# Side-chain swaps in a minibinder against a galactosyltransferase

The target is UDP-D-galactose:(glucosyl)lipopolysaccharide-1,6-D-galactosyltransferase from Enterobacteriaceae.

Target sequence: MFYNFSQWLKETSPDIVICIDVISCLYANKARKKSGKQFIIFSWPHFSLDHKKHAECITYADYHLAISSGIKEQMMARGISAQDISVVYNPVSIKTIIVPPPERDKPAVFLYVGRLKFEGQKRAKDLFDGLARTIGEWQLHIIGDGSDFEKCQAYSRELGIEQRVIWYGWQSAPWQVVQQKIKNVTALLLTSAFEGFPMTLLEAMSYGIPCISSDCMSGPRDMIKPGLNGELYTPGAIDDFVGHLNRVISGEVKYQHDIIPGTIERFYDVLYFKNFNNAIFSKLQK

Starting binder: MKRKEIIIANGDGKPYDPAYMIAIKLVVKALLRMNEDVEVTVRTNNVVITASSDDSDDVDRIFKRR

Here is the predicted structure of the unmutated complex.
Amino acid sequence: MFYNFSQWLKETSPDIVICIDVISCLYANKARKKSGKQFIIFSWPHFSLDHKKHAECITYADYHLAISSGIKEQMMARGISAQDISVVYNPVSIKTIIVPPPERDKPAVFLYVGRLKFEGQKRAKDLFDGLARTIGEWQLHIIGDGSDFEKCQAYSRELGIEQRVIWYGWQSAPWQVVQQKIKNVTALLLTSAFEGFPMTLLEAMSYGIPCISSDCMSGPRDMIKPGLNGELYTPGAIDDFVGHLNRVISGEVKYQHDIIPGTIERFYDVLYFKNFNNAIFSKLQK
Amino acid sequence: MKRKEIIIANGDGKPYDPAYMIAIKLVVKALLRMNEDVEVTVRTNNVVITASSDDSDDVDRIFKRR
């Protein structure tokens, strides 16, 4: 890697280098020193730095592009100055369709879209523990798979809720399944212990689906406006999770699905492109 | 005026990572669509892809060939 980067610099004079992996920050820095060329180095990690080997290498970059406010905090915890960090997020495409809630006389429809890990990152156990304690009529629709798929199924049987859970497996187009087969969604649920930037929340909200999410590091706090497009609860706080589920099922809390896509406007492509460009090119000018 | 040269580097040893390529493609679109004087090179250990502002509408096609 370093040798290849140094050889390549003999042939080109870049203005900016953006490093997606942490080790490239180190290699770009060393190659710059050796070559005498002047380019600006940005880090742009797409993962939690607390869960990445060699994460300290980001300090070899000059500036930093954080995909969430939480990753900015992780960068600052490693000694990076806040003024050198731009939070750029990741974009979601705007949609022309709203997924409505079910009619009042029908069960609530909860949605989970993602990898199934029973414990660890996704904490799917919390999903089932919470729903098993929830009062009222509900269904859970799960789109995804993972190494714990069978463990999650067995646990739903242990809790006596398996008949309320519909399993779709892995789907290449999960949001087509939502539109064509599920059709009505009360809320999307996320129970994760940690995330980088959980795009499934923005995808759901782009279709007008409110999200009940753990307030995990990182991303959900950037996306969710409690009471308007969803709710946040402390990761692992099952009583609080159940409270949000019960209030939604009873109708004590209602969301207007048609306004929800507007609550995430800053994450749509147009503003993302503008913000990313400003973060990069503002550093080229004096 | 010289064209600004931007490099996106990913060299952590994987030959291909679709999630990174999606993010890279989005950023290449952003840089090329918002600027008239930019050339972007995506460099991994084994893959080099270059696009300029003239290619802004062809990014999906250019990246598909890799």
């Amino acid at each position: 890697m370093f040798y290849n980067f140094s050889q390549w610099l003999k042939e080109t004079s870049p203005d900016i280098v953006i490093c997606i992996d942490v080790i490239s920050c180190l290699y770009a820095n060393k190659a710059r020193k050796k070559s005498g060329k002047q380019f600006i180095i940005f880090s742009w990690p797409h993962f939690s730095l607390d869960h990445k080997k060699h994460a300290e290498c980001i300090t070899y970059a000059d500036y930093h592009l954080a995909i969430s406010s939480g990753i900015k905090e992780q960068m600052m915890a490693r000694g990076i100055s806040a003024q050198d960090i731009s939070v750029v997020y990741n974009p979601v495409s705007i949609k022309t369709i709203i997924v409505p809630p079910p009619e009042r006389d029908k069960p609530a429809v909860f949605l989970y879209v993602g990898r199934l890990k029973f414990e660890g990152q996704k904490r799917a156990k919390d999903l089932f523990d919470g729903l098993a304690r929830t009062i009222g009529e509900w269904q859970l629709h799960i789109i995804g798979d993972g190494s714990d798929f069978e463990k999650c199924q067995a646990y739903s049987r242990e809790l006596g809720i398996e008949q309320r859970v519909i399993w779709y497996g892995w789907q290449s187009a999960p949001w087509q399944v939502v539109q064509q087969k599920i059709k009505n969604v009360t809320a999307l649920l996320l129970t994760s212990a940690f995330e980088g930037f959980p795009m499934t929340l923005l995808e759901a909200m782009s279709y007008g689906i409110p999200c009940i999410s753990s307030d995990c590091m990182s991303g959900p706090r950037d996306m969710i406006k409690p009471g308007l497009n969803g709710e946040l609860y402390t990761p692992g706080a099952i009583d609080d999770f159940v409270g949000h589920l019960n209030r939604v099922i009873s109708g004590e809390v209602k969301y207007q699905h048609d306004i929800i896509p507007g609550t995430i406007e800053r994450f749509y492509d147009v503003l993302y492109f503008k913000n990313f460009n400003n973060a990069i090119f503002s550093k080229l000018q004096k | 005026m010289k064209r600004k040269e931007i490099i996106i580097a990913n060299g952590d040893g994987k030959p291909y990572d679709p999630a990174y390529m999606i993010a890279i493609k989005l950023v290449v679109k952003a840089l090329l669509r918002m600027n008239e004087d930019v050339e972007v090179t995506v460099r991994t250990n084994n893959v080099v892809i270059t696009a300029s502002s003239d290619d802004s509408d062809d990014v999906d096609r250019i990246f598909k060939r890799r």

The structures here are computed, so every effect on binding is a prediction, not a measurement.

## The first strand and its loop

Q: Do the binder swaps E5K and A9I leave binding unchanged?

A: No, predicted binding goes up. Both sit on the binder's first strand and keep its backbone hydrogen bonds to the target. Alanine 9 touches target F5, while the larger isoleucine also reaches V17 and S24, plausibly filling spare room. K5 bonds to the backbone of target T12 and may suit nearby D15 better than glutamate does. Neither swap can take sole credit, and both enter the incumbent, the best design so far.

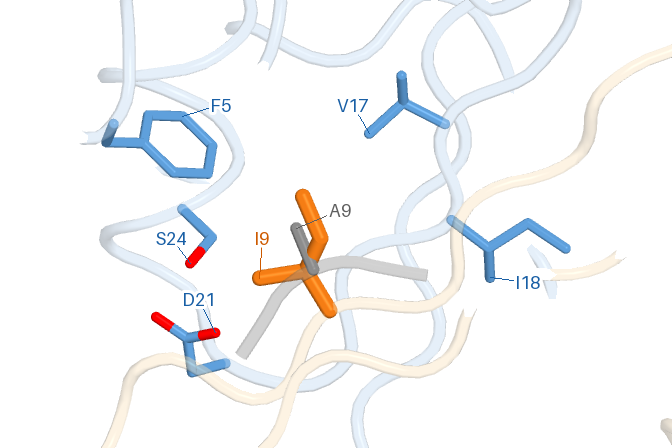
A9I beside target F5, V17 and S24, with the old side chain gray, the new one orange and target residues blue. Each close-up shows one of several predicted models, with close polar atoms joined by dashes; some don't hold up in repeat predictions, and the text doesn't count them.

Q: What consequence do I8V and R43L have for binding?

A: Predicted binding becomes weaker. Binder I8 rests against target I18, I20 and W44, but the shorter valine reaches only I20. On the second strand, L43 keeps target F5 but loses W8, which arginine touches. Either loss could matter, and the incumbent stays.

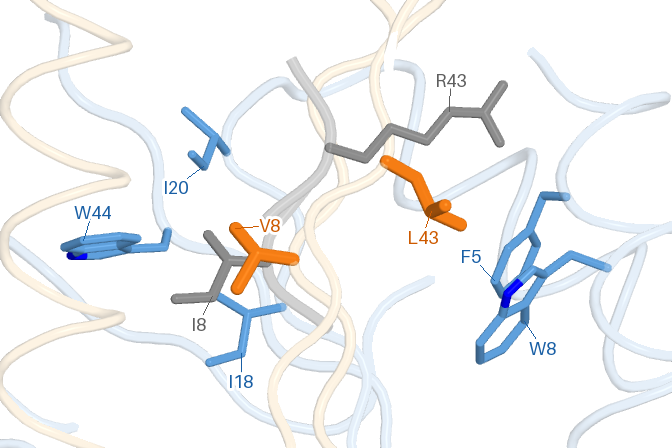
I8V and R43L with target F5, W8, I18, I20 and W44.

Q: Should we prioritize N10H with D12P?

A: There is no particular reason to, as predicted binding is about the same. At the strand's end, histidine lies against target I20 just as asparagine does. In the loop, proline trades a salt bridge with target K52 for contact with M1, so that bridge seems dispensable. Neither swap is kept.

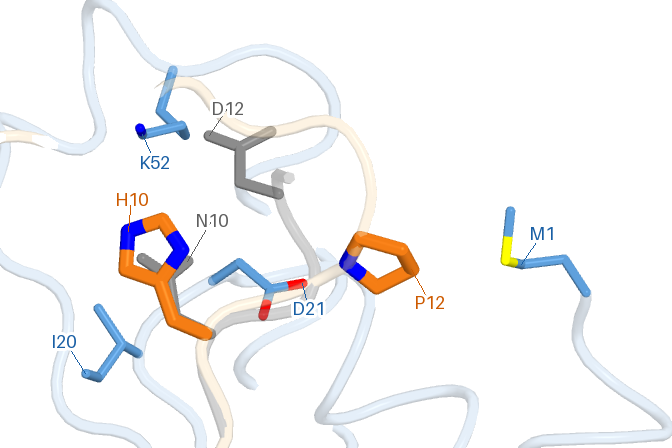
N10H and D12P with target M1, I20, D21 and K52.

Q: Does I8R leave binding unchanged?

A: No, predicted binding drops sharply, and the binder shifts. Arginine leaves the hydrophobic patch of target I18, I20 and W44 for F5, W8 and V17. It also takes up the backbone bonds to target I16 and I18 that binder I7 makes in the incumbent. The strand appears to slip out of register rather than bury a charge, and the swap is discarded.

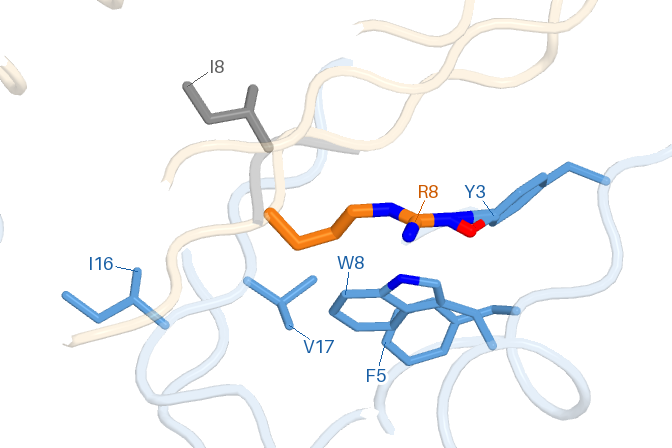
I8R with target F5, W8, I16 and V17, the old binder laid onto the new pose.

## The helix end and the strands

Q: What do K4V and M34Q do to binding?

A: Very little, by prediction. On the first strand, V4 keeps target L284 and exchanges F281 for D15. At the helix end, Q34 loses target K274 but keeps F273 and N277, adding a hydrogen bond to the latter. Gains and losses may cancel, and the incumbent stays.

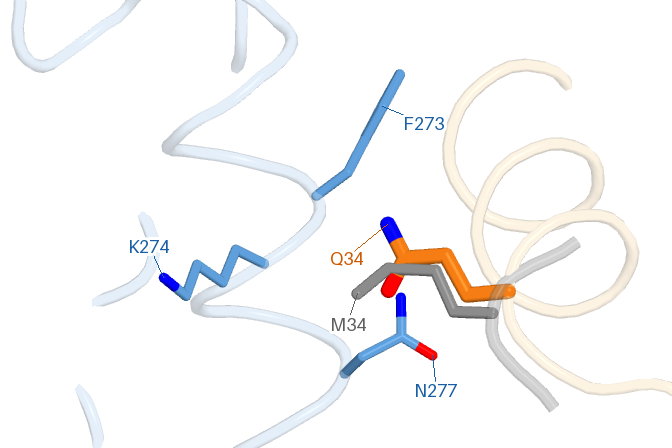
M34Q with target F273, K274 and N277.

Q: Is I9P with V38I worth prioritizing?

A: Not especially, since modelled binding hardly moves. Proline, which has no backbone NH, keeps target F5 and V17 but loses S24 and the backbone bonds to I18 and I20. Binder I8 also loses its side-chain contacts with those two isoleucines. On the second strand, I38 settles against target F281, which valine only grazes. The contacts do not explain why such losses cost so little, and neither swap is kept.

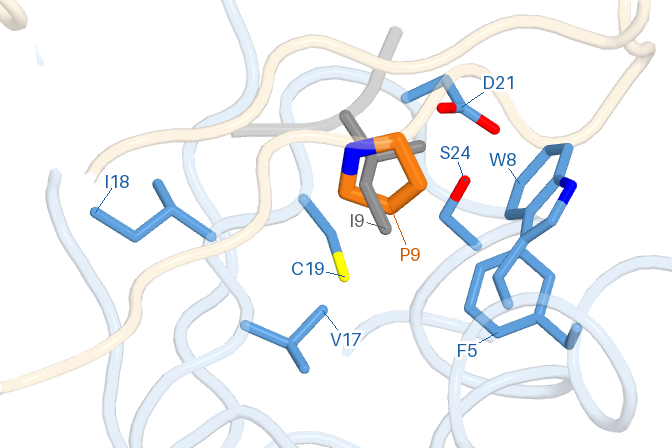
I9P with target F5, V17, I18 and S24.

Q: Is binding unchanged by R3K and I8Y?

A: No, predicted binding goes down. In the opening loop, K3 loses arginine's faint contact with target D15. The pose shifts, and Y8, like R8 before it, leaves target I18, I20 and W44 to face F5, W8 and V17. Tyrosine may be too bulky for isoleucine's place. The incumbent stands.

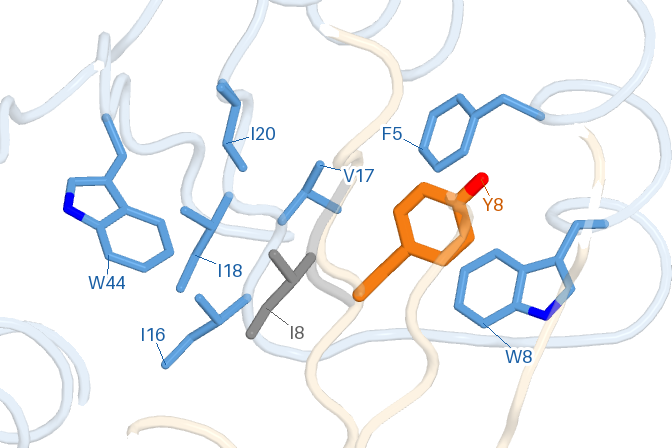
I8Y with target F5, W8, V17, I18, I20 and W44.

Q: What consequence does R3K have alone?

A: Essentially none is predicted. Lysine keeps the positive charge and, like arginine, only brushes target D15. This points to I8Y as the cause of the previous candidate's decline. R3K is not carried forward.

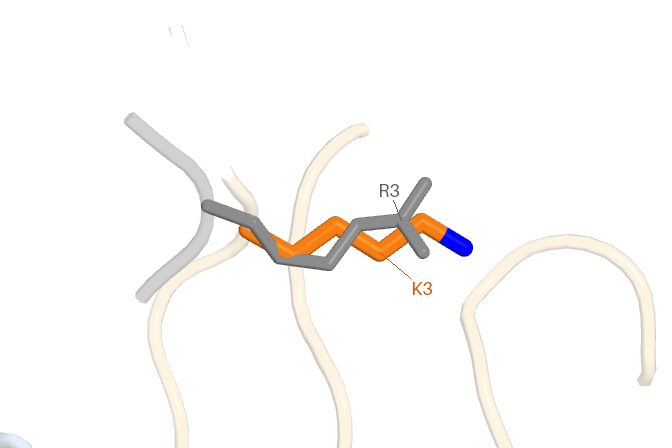
R3K, with no target residue close enough to be drawn.

## The helix face and nearby strand

Q: Should we prioritize Y20L?

A: Yes, predicted binding rises. This helix position touches target I20 and H46 with either side chain, and binder V48 now meets target W8. The contacts offer no clear cause, though a compact, nonpolar leucine may fit more comfortably than tyrosine. Y20L joins the incumbent.

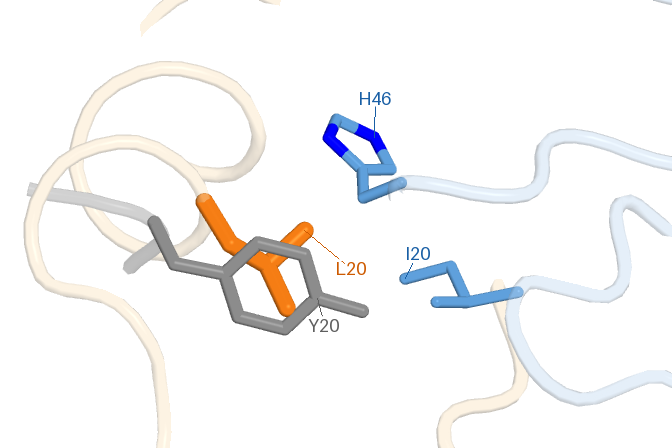
Y20L with target I20 and H46.

Q: Do I7Q and L20M leave binding unchanged?

A: No, predicted binding falls. On the strand, Q7 keeps its backbone bonds and its contacts with target W8 and P14, but exchanges T12 for V17, placing a polar amide in largely nonpolar surroundings. On the helix, M20 keeps target I20 but loses H46. Either could be responsible, and both are dropped.

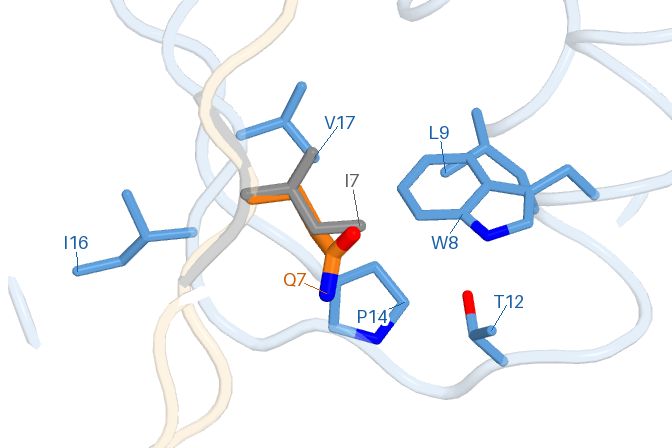
I7Q with target W8, T12, P14 and V17.

Q: How do L26R and M34L affect binding?

A: Predicted binding becomes stronger. On the helix, R26 still lies against target F273, as leucine does, and its charged tip adds a salt bridge to D269. L34 keeps target F273 and N277 while giving up K274. The salt bridge is a tempting explanation, but neither swap is tested alone. Both join the incumbent.

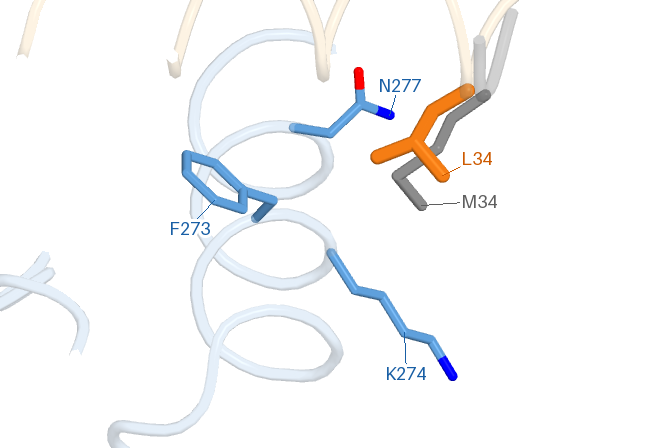
M34L with target F273, K274 and N277.

## Around binder position 7

Q: Does I7V with G11L deserve priority?

A: Not particularly, as predicted binding stays about level. Valine keeps the backbone pairing and target W8 and P14, losing T12. In the loop, L11 retains glycine's backbone bond to target D21 and gains F5, which binder R43 stops touching. That may be merely an exchange, and the incumbent stays.

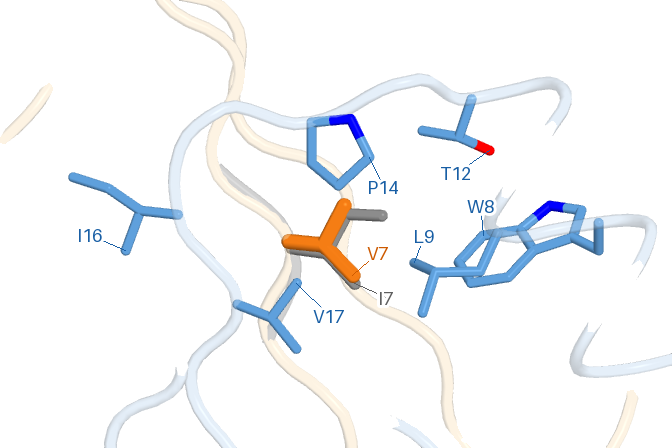
I7V with target W8, T12 and P14.

Q: Do I7V and V38I leave binding unchanged?

A: Yes, the prediction is about the same. V7 again loses only target T12, while position 38 touches target F281 as either valine or isoleucine. Both swaps preserve branched, nonpolar chemistry, which probably explains the tolerance. Neither is adopted.

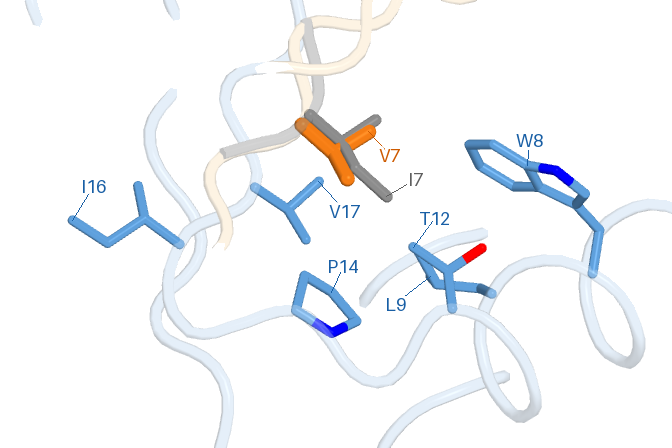
I7V beside target W8, T12, P14 and I16.

Q: What follows for binding from I7V and A23L?

A: No appreciable change is predicted. V7 behaves as before. On the helix, L23 reaches target W44 and P91, where alanine makes no steady contact. The added contact brings no net benefit in this pairing, so the incumbent remains.

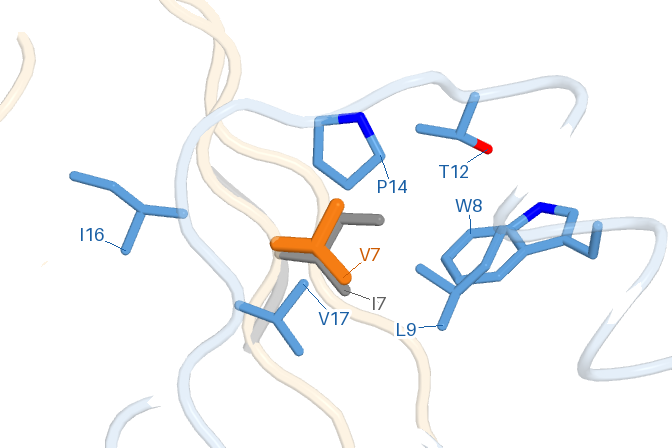
I7V near target W8, P14, I16 and V17.

## What the target favors

The best design overall carries E5K, A9I, Y20L, L26R and M34L. It is predicted to bind far better than the start, with a confidently modelled interface.

Final binder: MKRKKIIIINGDGKPYDPALMIAIKRVVKALLRLNEDVEVTVRTNNVVITASSDDSDDVDRIFKRR

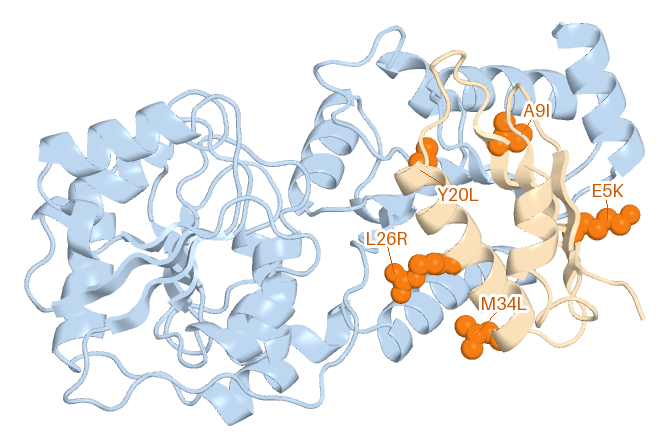
The final complex, with the target pale blue, the binder pale orange and side chains that differ from the start as orange spheres.

The predictions favor a binder strand whose backbone pairs with target D15, I16, I18 and I20, and which carries branched, nonpolar side chains. Binder position 7 takes isoleucine or valine against target W8 and P14. Isoleucine 9 covers target F5 and V17, although proline is tolerated alongside V38I. Position 8 looks the most demanding, with isoleucine preferred against target I18 and I20.

On the binder's helix, they favor leucine 20 against target I20 and H46, and the pairing of arginine 26, near D269, with leucine 34, against F273 and N277. Binder V27 and L31 supply further nonpolar contact with target W44, F276 and I280.

They disfavor arginine or tyrosine at binder position 8, both of which come with a shifted pose, along with the combinations I8V with R43L and I7Q with L20M.